The target is the bacterial large ribosomal subunit protein uL23.

Target sequence: MDSSYVIKKPLLTEKSTVEMETGRYSFEVDRRASKTDIKEAVEALYGVKVEGVQTQVRKERERRTRFGYVKPSPTKKAIVRLREGDVIELF

Starting nanobody, numbered sequentially along the chain: QVQLVESGGGLVQAGGSLRLSCAASGFTYASQVGAWFRRAPGKEREFVAAIGLDRDKTYYADSVKGRFTISRDHAKNTVSLQMNSLRPEDTAVYYCAATEIARPNTGKKIFEMYWGQGTRVTVSA

Predicted structure:
Amino acid sequence: MDSSYVIKKPLLTEKSTVEMETGRYSFEVDRRASKTDIKEAVEALYGVKVEGVQTQVRKERERRTRFGYVKPSPTKKAIVRLREGDVIELF
Amino acid sequence: QVQLVESGGGLVQAGGSLRLSCAASGFTYASQVGAWFRRAPGKEREFVAAIGLDRDKTYYADSVKGRFTISRDHAKNTVSLQMNSLRPEDTAVYYCAATEIARPNTGKKIFEMYWGQGTRVTVSA
């Protein structure tokens, strides 16, 4: 899977920002992406070595709209752990 | 010593606008202020906006997308947050944030996060 398609955006929360100090970075990723796809994409995009990937698929609740019920597509979160000494400069 | 100083907070009516600014100084290594977070009473601090180092790519929380605009002035080492169409749920203390990444010749990178003291934004109904 193409690297630019795998990583959708960084997930920036207070918790994920604190975790960055220990080399852990959270991303929203394509739901079809495997852990291997995510590792390769992060390594290619940021020039770092990934030592681990954890993933979680989240389902959002259905929402009522004026056009009826809509079920949003599931999202996938990835937490990547980098080799000691590697960092990603998100901001 | 690293210092982040926010300004621009205040009281505004719903639908109004405010512009926050954050000036950063005291970094040992080249670093830039690049993010805004906020904390509403009784809640955890949440992400609002960031502007990245690579081509100034911007990121926004879904709750503010389309209403807030983050920008950076590299010459002044400042970051700003233009807040339009404000809603009462935007009421919070707003914090700017910066990272400093040192790359000494030892090959070990040092990552530090810095936070300002915050500026209060109150949006009345």

All structures and binding effects here are predictions from computer-modelled interfaces, not measurements.

## Trial 1: K109R

K109R, in CDR3, is predicted to leave binding about the same. The lysine rests against target G85, D86 and V87. Arginine keeps the charge, stays on this loop and hydrogen bonds to the backbone of target D86, while binder R103 gains a hydrogen bond to the backbone of target G85. These bonds bring no clear advantage, so the starting design remains the parent sequence.

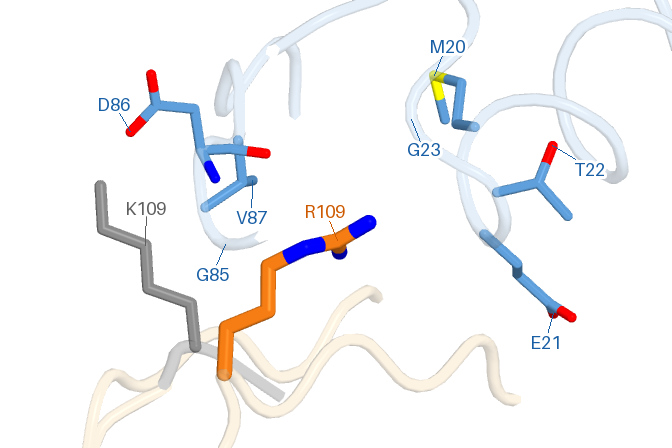
K109R, with the old side chain in gray, the new one in orange and target residues, including G85, D86 and V87, in blue. These views use one predicted model apiece and draw its polar contacts as dashes; some don't hold up in repeat predictions, and the text doesn't count them.

## Trial 2: A35V

A35V, in CDR1, is expected to hurt binding and is dropped. Alanine's methyl group lies against F91, the target's C-terminal residue, whereas the valine variant cannot be placed reliably. The space beside that ring may be too tight for a branched side chain.

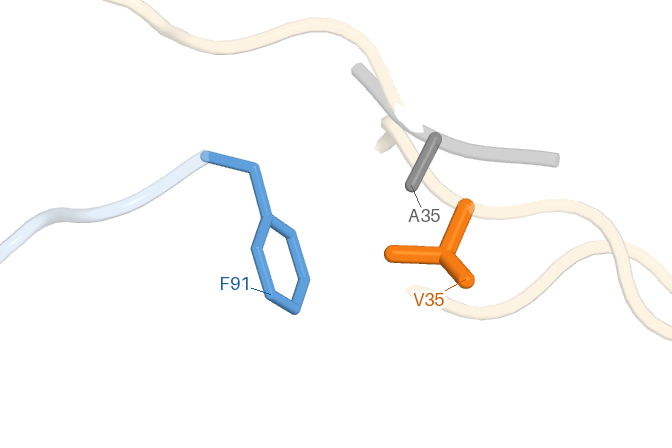
A35V beside target F91.

## Trial 3: G52R

With G52R in CDR2, the nanobody is predicted to bind more weakly. Glycine only grazes target L90 and F91, and arginine leaves the binding arrangement uncertain. A long, charged side chain may be a poor match for these nonpolar neighbors. Glycine stays.

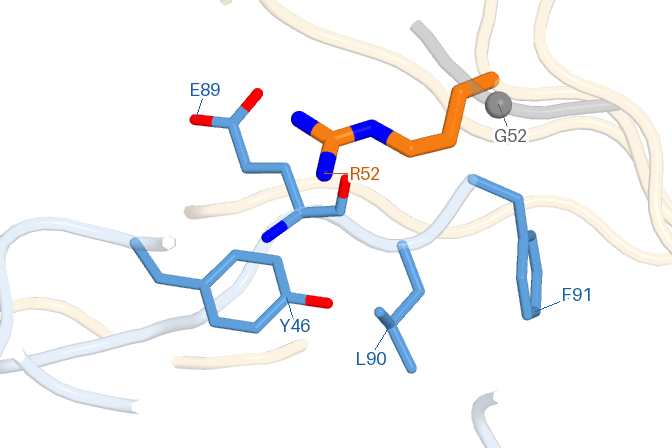
G52R overlaid on the parent pose, with target Y46, E89, L90 and F91.

## Trial 4: G34M

G34M, in CDR1, is computed to be unfavorable and is set aside. The glycine makes only marginal contact with target F91, and no dependable complex emerges with methionine. The added bulk might disturb the nanobody's own packing beneath the interface.

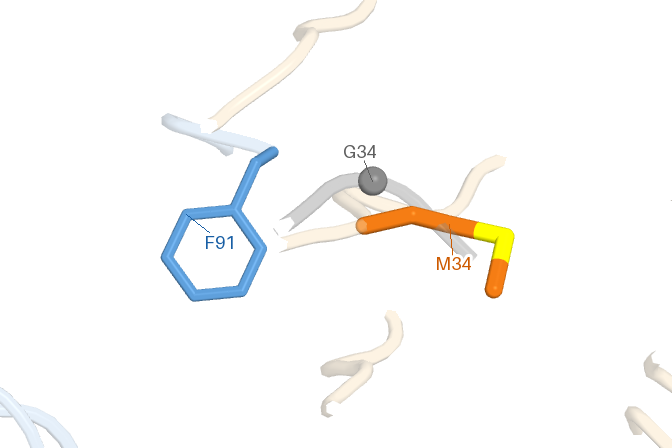
G34M overlaid on the parent pose, near target F91.

## Trial 5: I101H

I101H, in CDR3, is expected to make little difference. Isoleucine contacts target V87 and E89, and histidine retains only E89. Elsewhere, binder F37 leaves target T13 and binder R45 loses its backbone hydrogen bond to target E14, but binder K65 no longer sits near the like-charged target K9. These changes may offset one another, and the parent sequence stands.

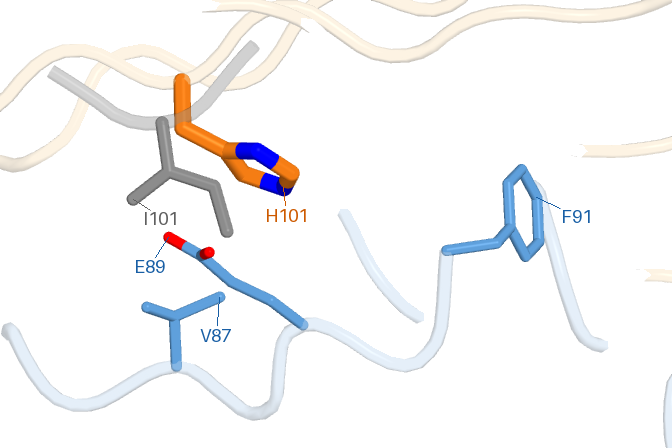
I101H with target V87, E89 and F91.

## Trial 6: M113V

The CDR3 variant M113V is predicted to bind more tightly and becomes the parent sequence. Methionine touches target T17, E21 and F91. Valine gives up F91, keeps the helix residues T17 and E21, and adds a backbone hydrogen bond to E21. Binder W115 now meets target E14, although binder R45 loses its backbone hydrogen bond there. The shorter side chain plausibly lets this stretch settle closer to the helix.

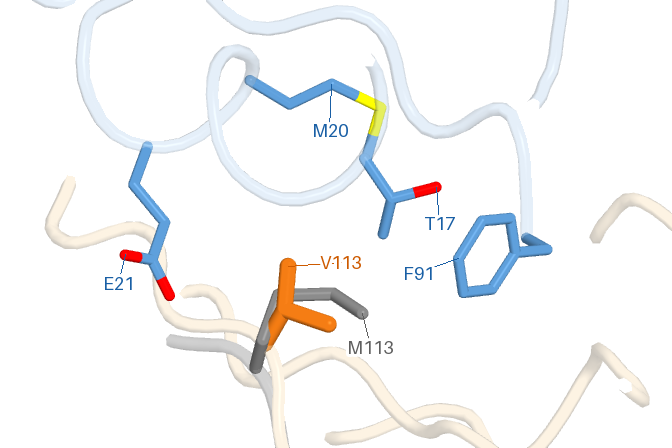
M113V with target T17, M20, E21 and F91.

## Trial 7: G34M/G52R

G34M/G52R is expected to be a much weaker binder and is discarded. Both glycines lie at the fringe of target F91, and the variant has no trustworthy pose. Each substitution was unfavorable alone, and combining them on the new parent sequence rescues neither.

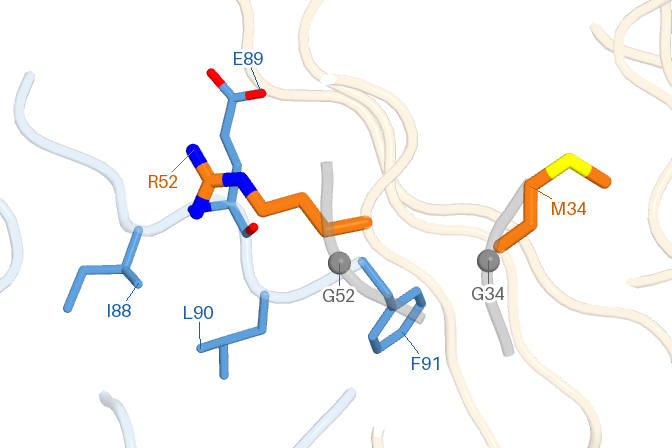
G34M/G52R overlaid on the parent pose, with target I88, E89, L90 and F91.

## Trial 8: E112Y

E112Y, in CDR3, is computed to be strongly unfavorable and is not kept. Glutamate only brushes target E21, and the tyrosine variant cannot be positioned with confidence. So faint an original contact does not explain so large a loss.

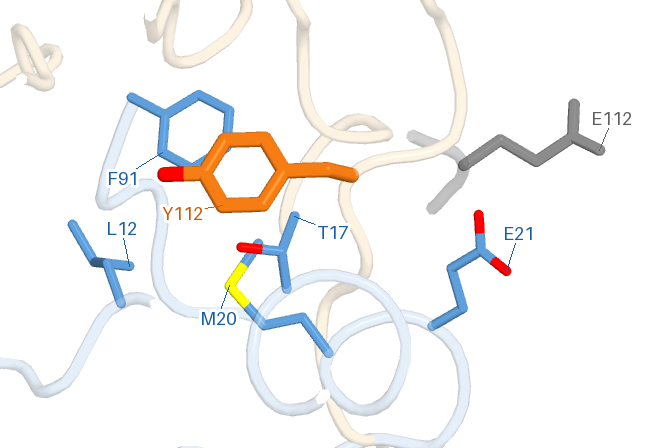
E112Y overlaid on the parent pose, with target T17, M20 and E21 among the residues drawn.

## Trial 9: Y59R

Y59R, in CDR2, is expected to hurt binding greatly, so tyrosine stays. Its ring lies against target P10 and L12, while arginine yields no reliable complex. One possible reason is that a positive charge suits neither this nonpolar patch nor the nearby target K9.

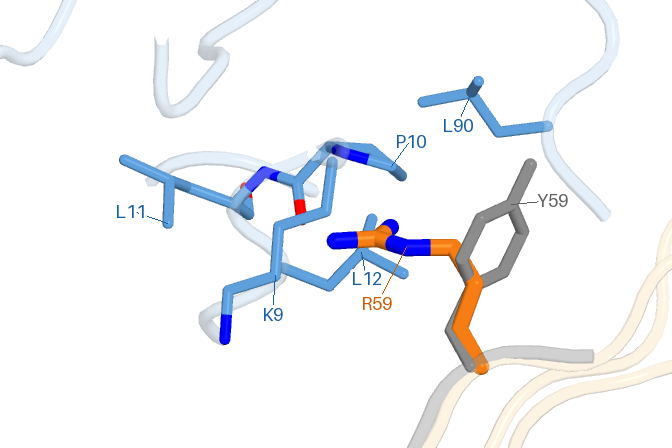
Y59R overlaid on the parent pose, near target K9, P10 and L12.

## Trial 10: I101R

I101R is computed to be roughly neutral. Arginine keeps isoleucine's contact with target V87 and forms a salt bridge with target E89. Binder K109 leaves target V87 to pair with target E21, and binder I110 gains contact with that valine and a backbone hydrogen bond to that glutamate. However, binder K108 loses its packing and salt bridge with target E84. The loop appears to trade interactions evenly, and isoleucine is retained.

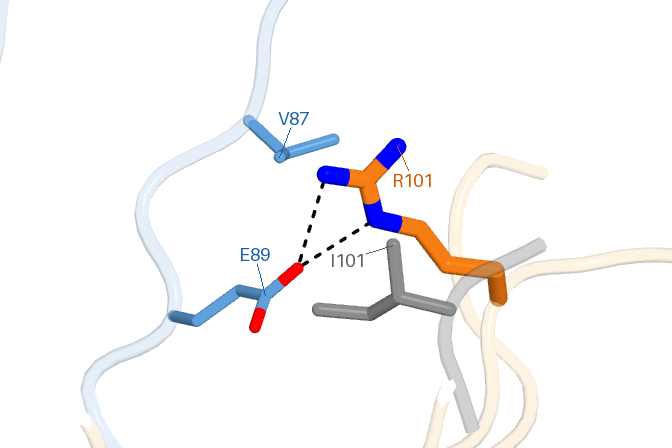
I101R with target V87 and E89.

## Trial 11: G34M/K109Y

The G34M/K109Y variant is predicted to bind far more weakly and is dropped. In the parent sequence, G34 skims target F91 and K109 lies along target G85 and V87; the variant's contacts are uncertain. G34M was already unfavorable alone, so the tyrosine's share is unknown.

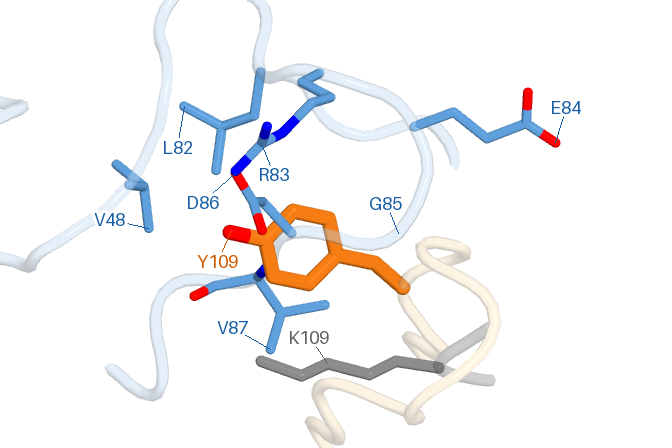
K109Y overlaid on the parent pose, near target E84, G85, D86 and V87.

## Trial 12: G34V/T99L

G34V/T99L is expected to be a weaker binder and is not adopted. T99, in CDR3, touches target F91 and hydrogen bonds to its backbone. Leucine has no hydroxyl and contacts target T17 instead, while the new valine finds no lasting partner. Target F91 loses binder A35 and meets binder V33, K57 and Y59, suggesting that it has shifted out of its seat. Neither substitution can be blamed alone.

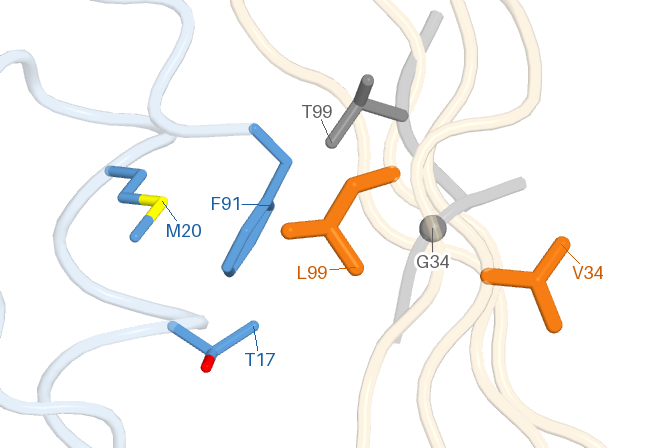
G34V/T99L with target T17, M20 and F91.

## Trial 13: I51L/E112R

I51L/E112R leaves predicted binding essentially unchanged, and the parent sequence stands. At CDR2 position 51, isoleucine grazes target L90 and F91, and leucine only F91. Arginine at 112, like glutamate, scarcely reaches target E21. Reversing the charge here thus seems tolerated, at least in this pairing.

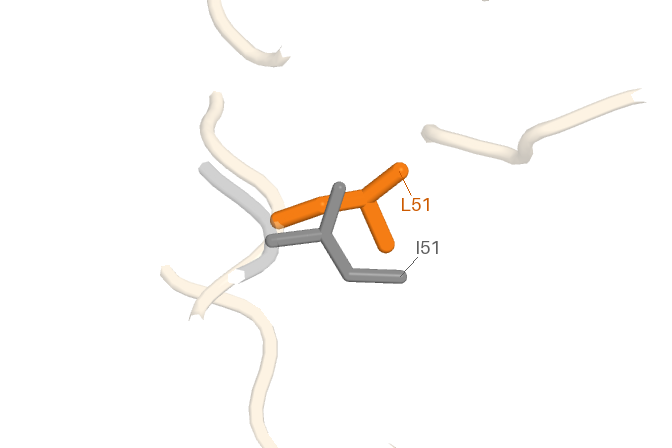
I51L, with no target residue close enough to draw.

## Trial 14: Q32N/E112K

Q32N/E112K is expected to help binding, and both substitutions enter the parent sequence. In CDR1, Q32 hydrogen bonds to target E89 and rests on target F91, whereas the shorter asparagine only brushes them. Position 112 remains in marginal contact with target E21. These contacts do not explain the gain. Lysine might suit the acidic surroundings, but arginine brought no clear benefit alongside I51L, and neither substitution is tested alone.

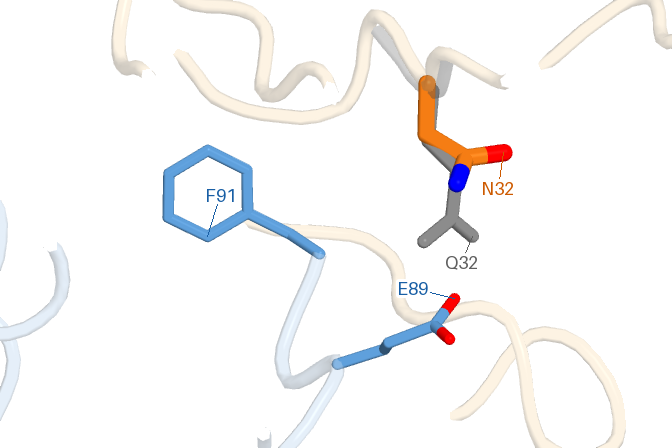
Q32N with target E89 and F91.

## Trial 15: F111I

F111I, in CDR3, is computed to be favorable and is carried forward. Phenylalanine spreads across target M20, Y25, V87, I88 and E89. Isoleucine touches only target V87, which binder I101 now also contacts. The smaller nonpolar side chain may let the loop fit more comfortably there, a reminder that broader contact need not mean better predicted binding.

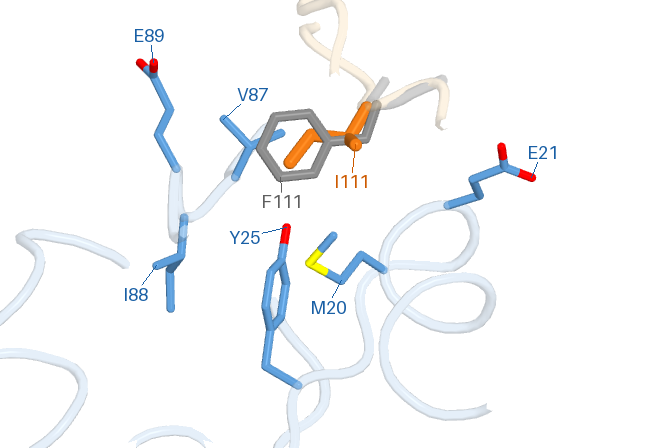
F111I with target M20, E21, Y25, V87, I88 and E89.

## Trial 16: P104D/K109R

P104D/K109R is predicted to bind about as tightly as the parent sequence, which is retained. Neither proline nor aspartate at CDR3 position 104 steadily engages the target. Arginine keeps lysine's contact with target V87 and adds packing and a hydrogen bond at the backbone of target G85, while binder I111 reaches target M20. As in trial 1, extra hydrogen bonding to this loop brings no evident gain.

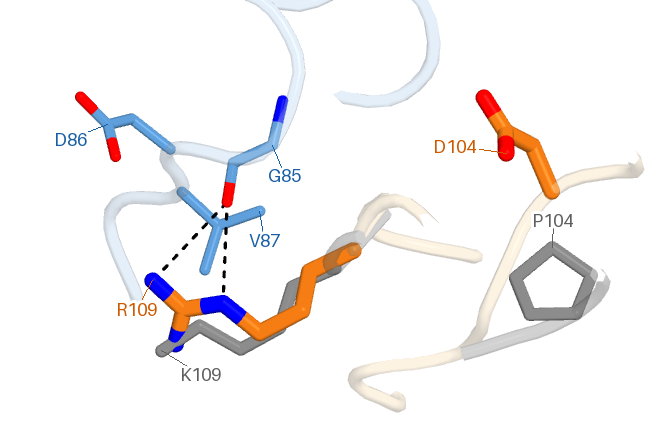
P104D/K109R with target G85, D86 and V87.

## Trial 17: G52L/L53S

G52L/L53S, in CDR2, is expected neither to help nor to hurt, and is not kept. Leucine at 52 reaches target P10. Serine at 53 preserves the contact with target E89 and adds a backbone-to-backbone hydrogen bond with target L90. Binder N32 gains a hydrogen bond to target E89, and binder Y59 and I111 meet target K9 and M20, respectively. Position 52 can accept some bulk in this setting, so arginine's earlier penalty may reflect its charge or length.

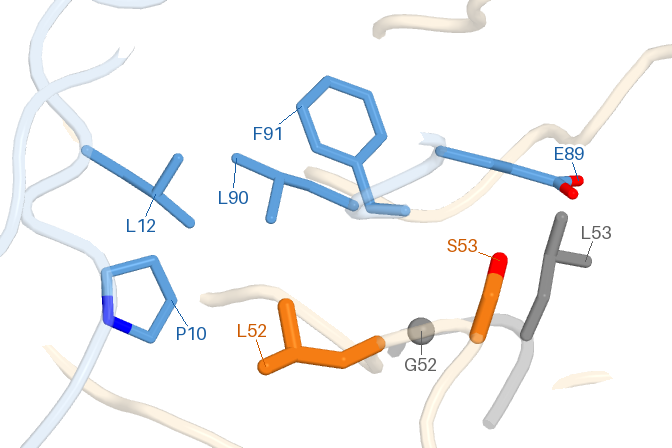
G52L/L53S with target P10, L12, E89, L90 and F91.

## Trial 18: Y59A

Y59A is computed to be about neutral, and the parent sequence is unchanged. Alanine gives up the ring's contacts with target P10 and L12 at little apparent cost. This suggests that Y59R suffered from what arginine introduced more than from the loss of tyrosine.

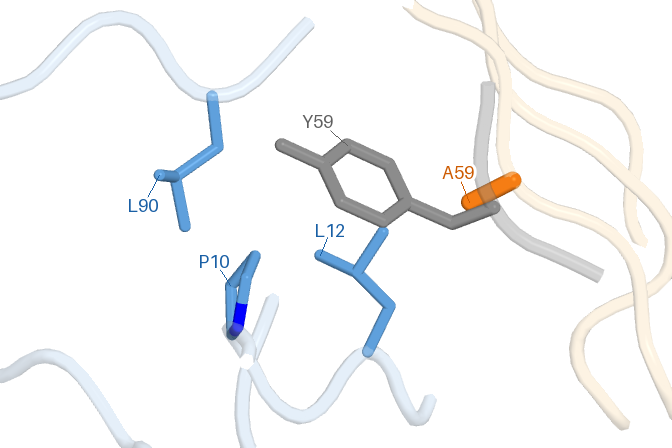
Y59A with target P10, L12 and L90.

## Trial 19: R55S

R55S, in CDR2, is expected to have little effect and is not adopted. Neither side chain holds a persistent contact with the target, which probably explains why removing the charge matters so little.

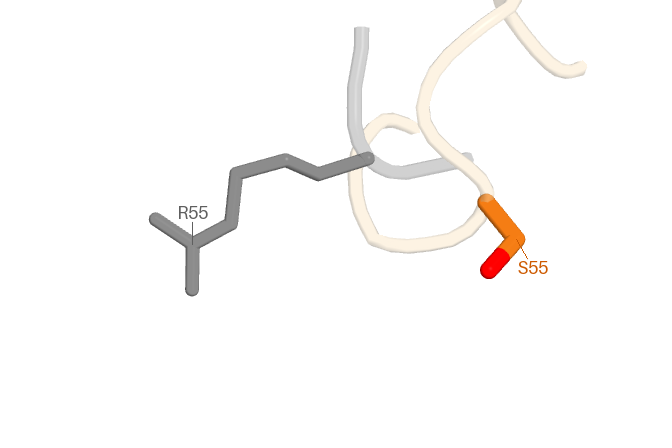
R55S, with the parent laid onto the new pose and no target residue close enough to draw.

## What the target wants

The best design is the parent sequence from trial 15. It carries Q32N/F111I/E112K/M113V and is predicted to bind far more tightly than the starting nanobody, with a confidently modelled interface.

Final sequence: QVQLVESGGGLVQAGGSLRLSCAASGFTYASNVGAWFRRAPGKEREFVAAIGLDRDKTYYADSVKGRFTISRDHAKNTVSLQMNSLRPEDTAVYYCAATEIARPNTGKKIIKVYWGQGTRVTVSA

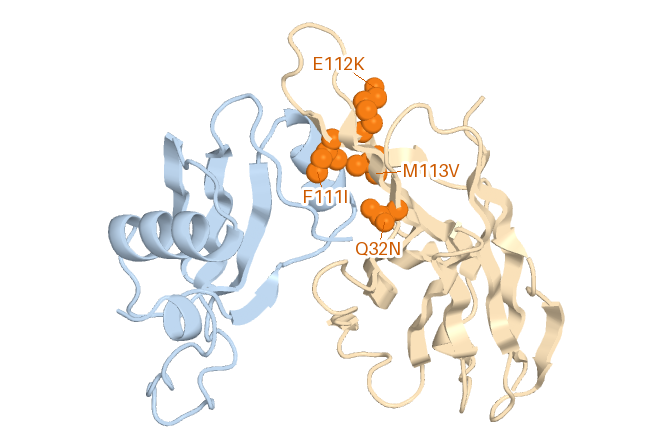
The final complex, with the target in pale blue, the binder in pale orange and the side chains of Q32N/F111I/E112K/M113V as orange spheres.

The predictions favor a seat of compact side chains around target F91, formed by binder N32, A35, A50, A97 and T99, with the threonine also supplying a hydrogen bond. Along the target helix, they favor valine over methionine at binder position 113, against T17 and E21. Framework residues F37, F47 and W115 cover target L12, T13, E14 and T17 with aromatic surfaces, while binder R45 pairs with target E14.

On the target's C-terminal loop, the favored design places aliphatic L53, I101 and I111 against target V87 and E89, and K108 opposite the acidic target E84. Binder positions 55, 101 and 109 tolerate some variation, and added polar contacts do not reliably improve predicted binding.

The predictions argue against enlarging binder G34 or A35, placing arginine at 52 or 59, or placing tyrosine at 112. They also favor keeping binder T99, although its replacement is tested only together with G34V.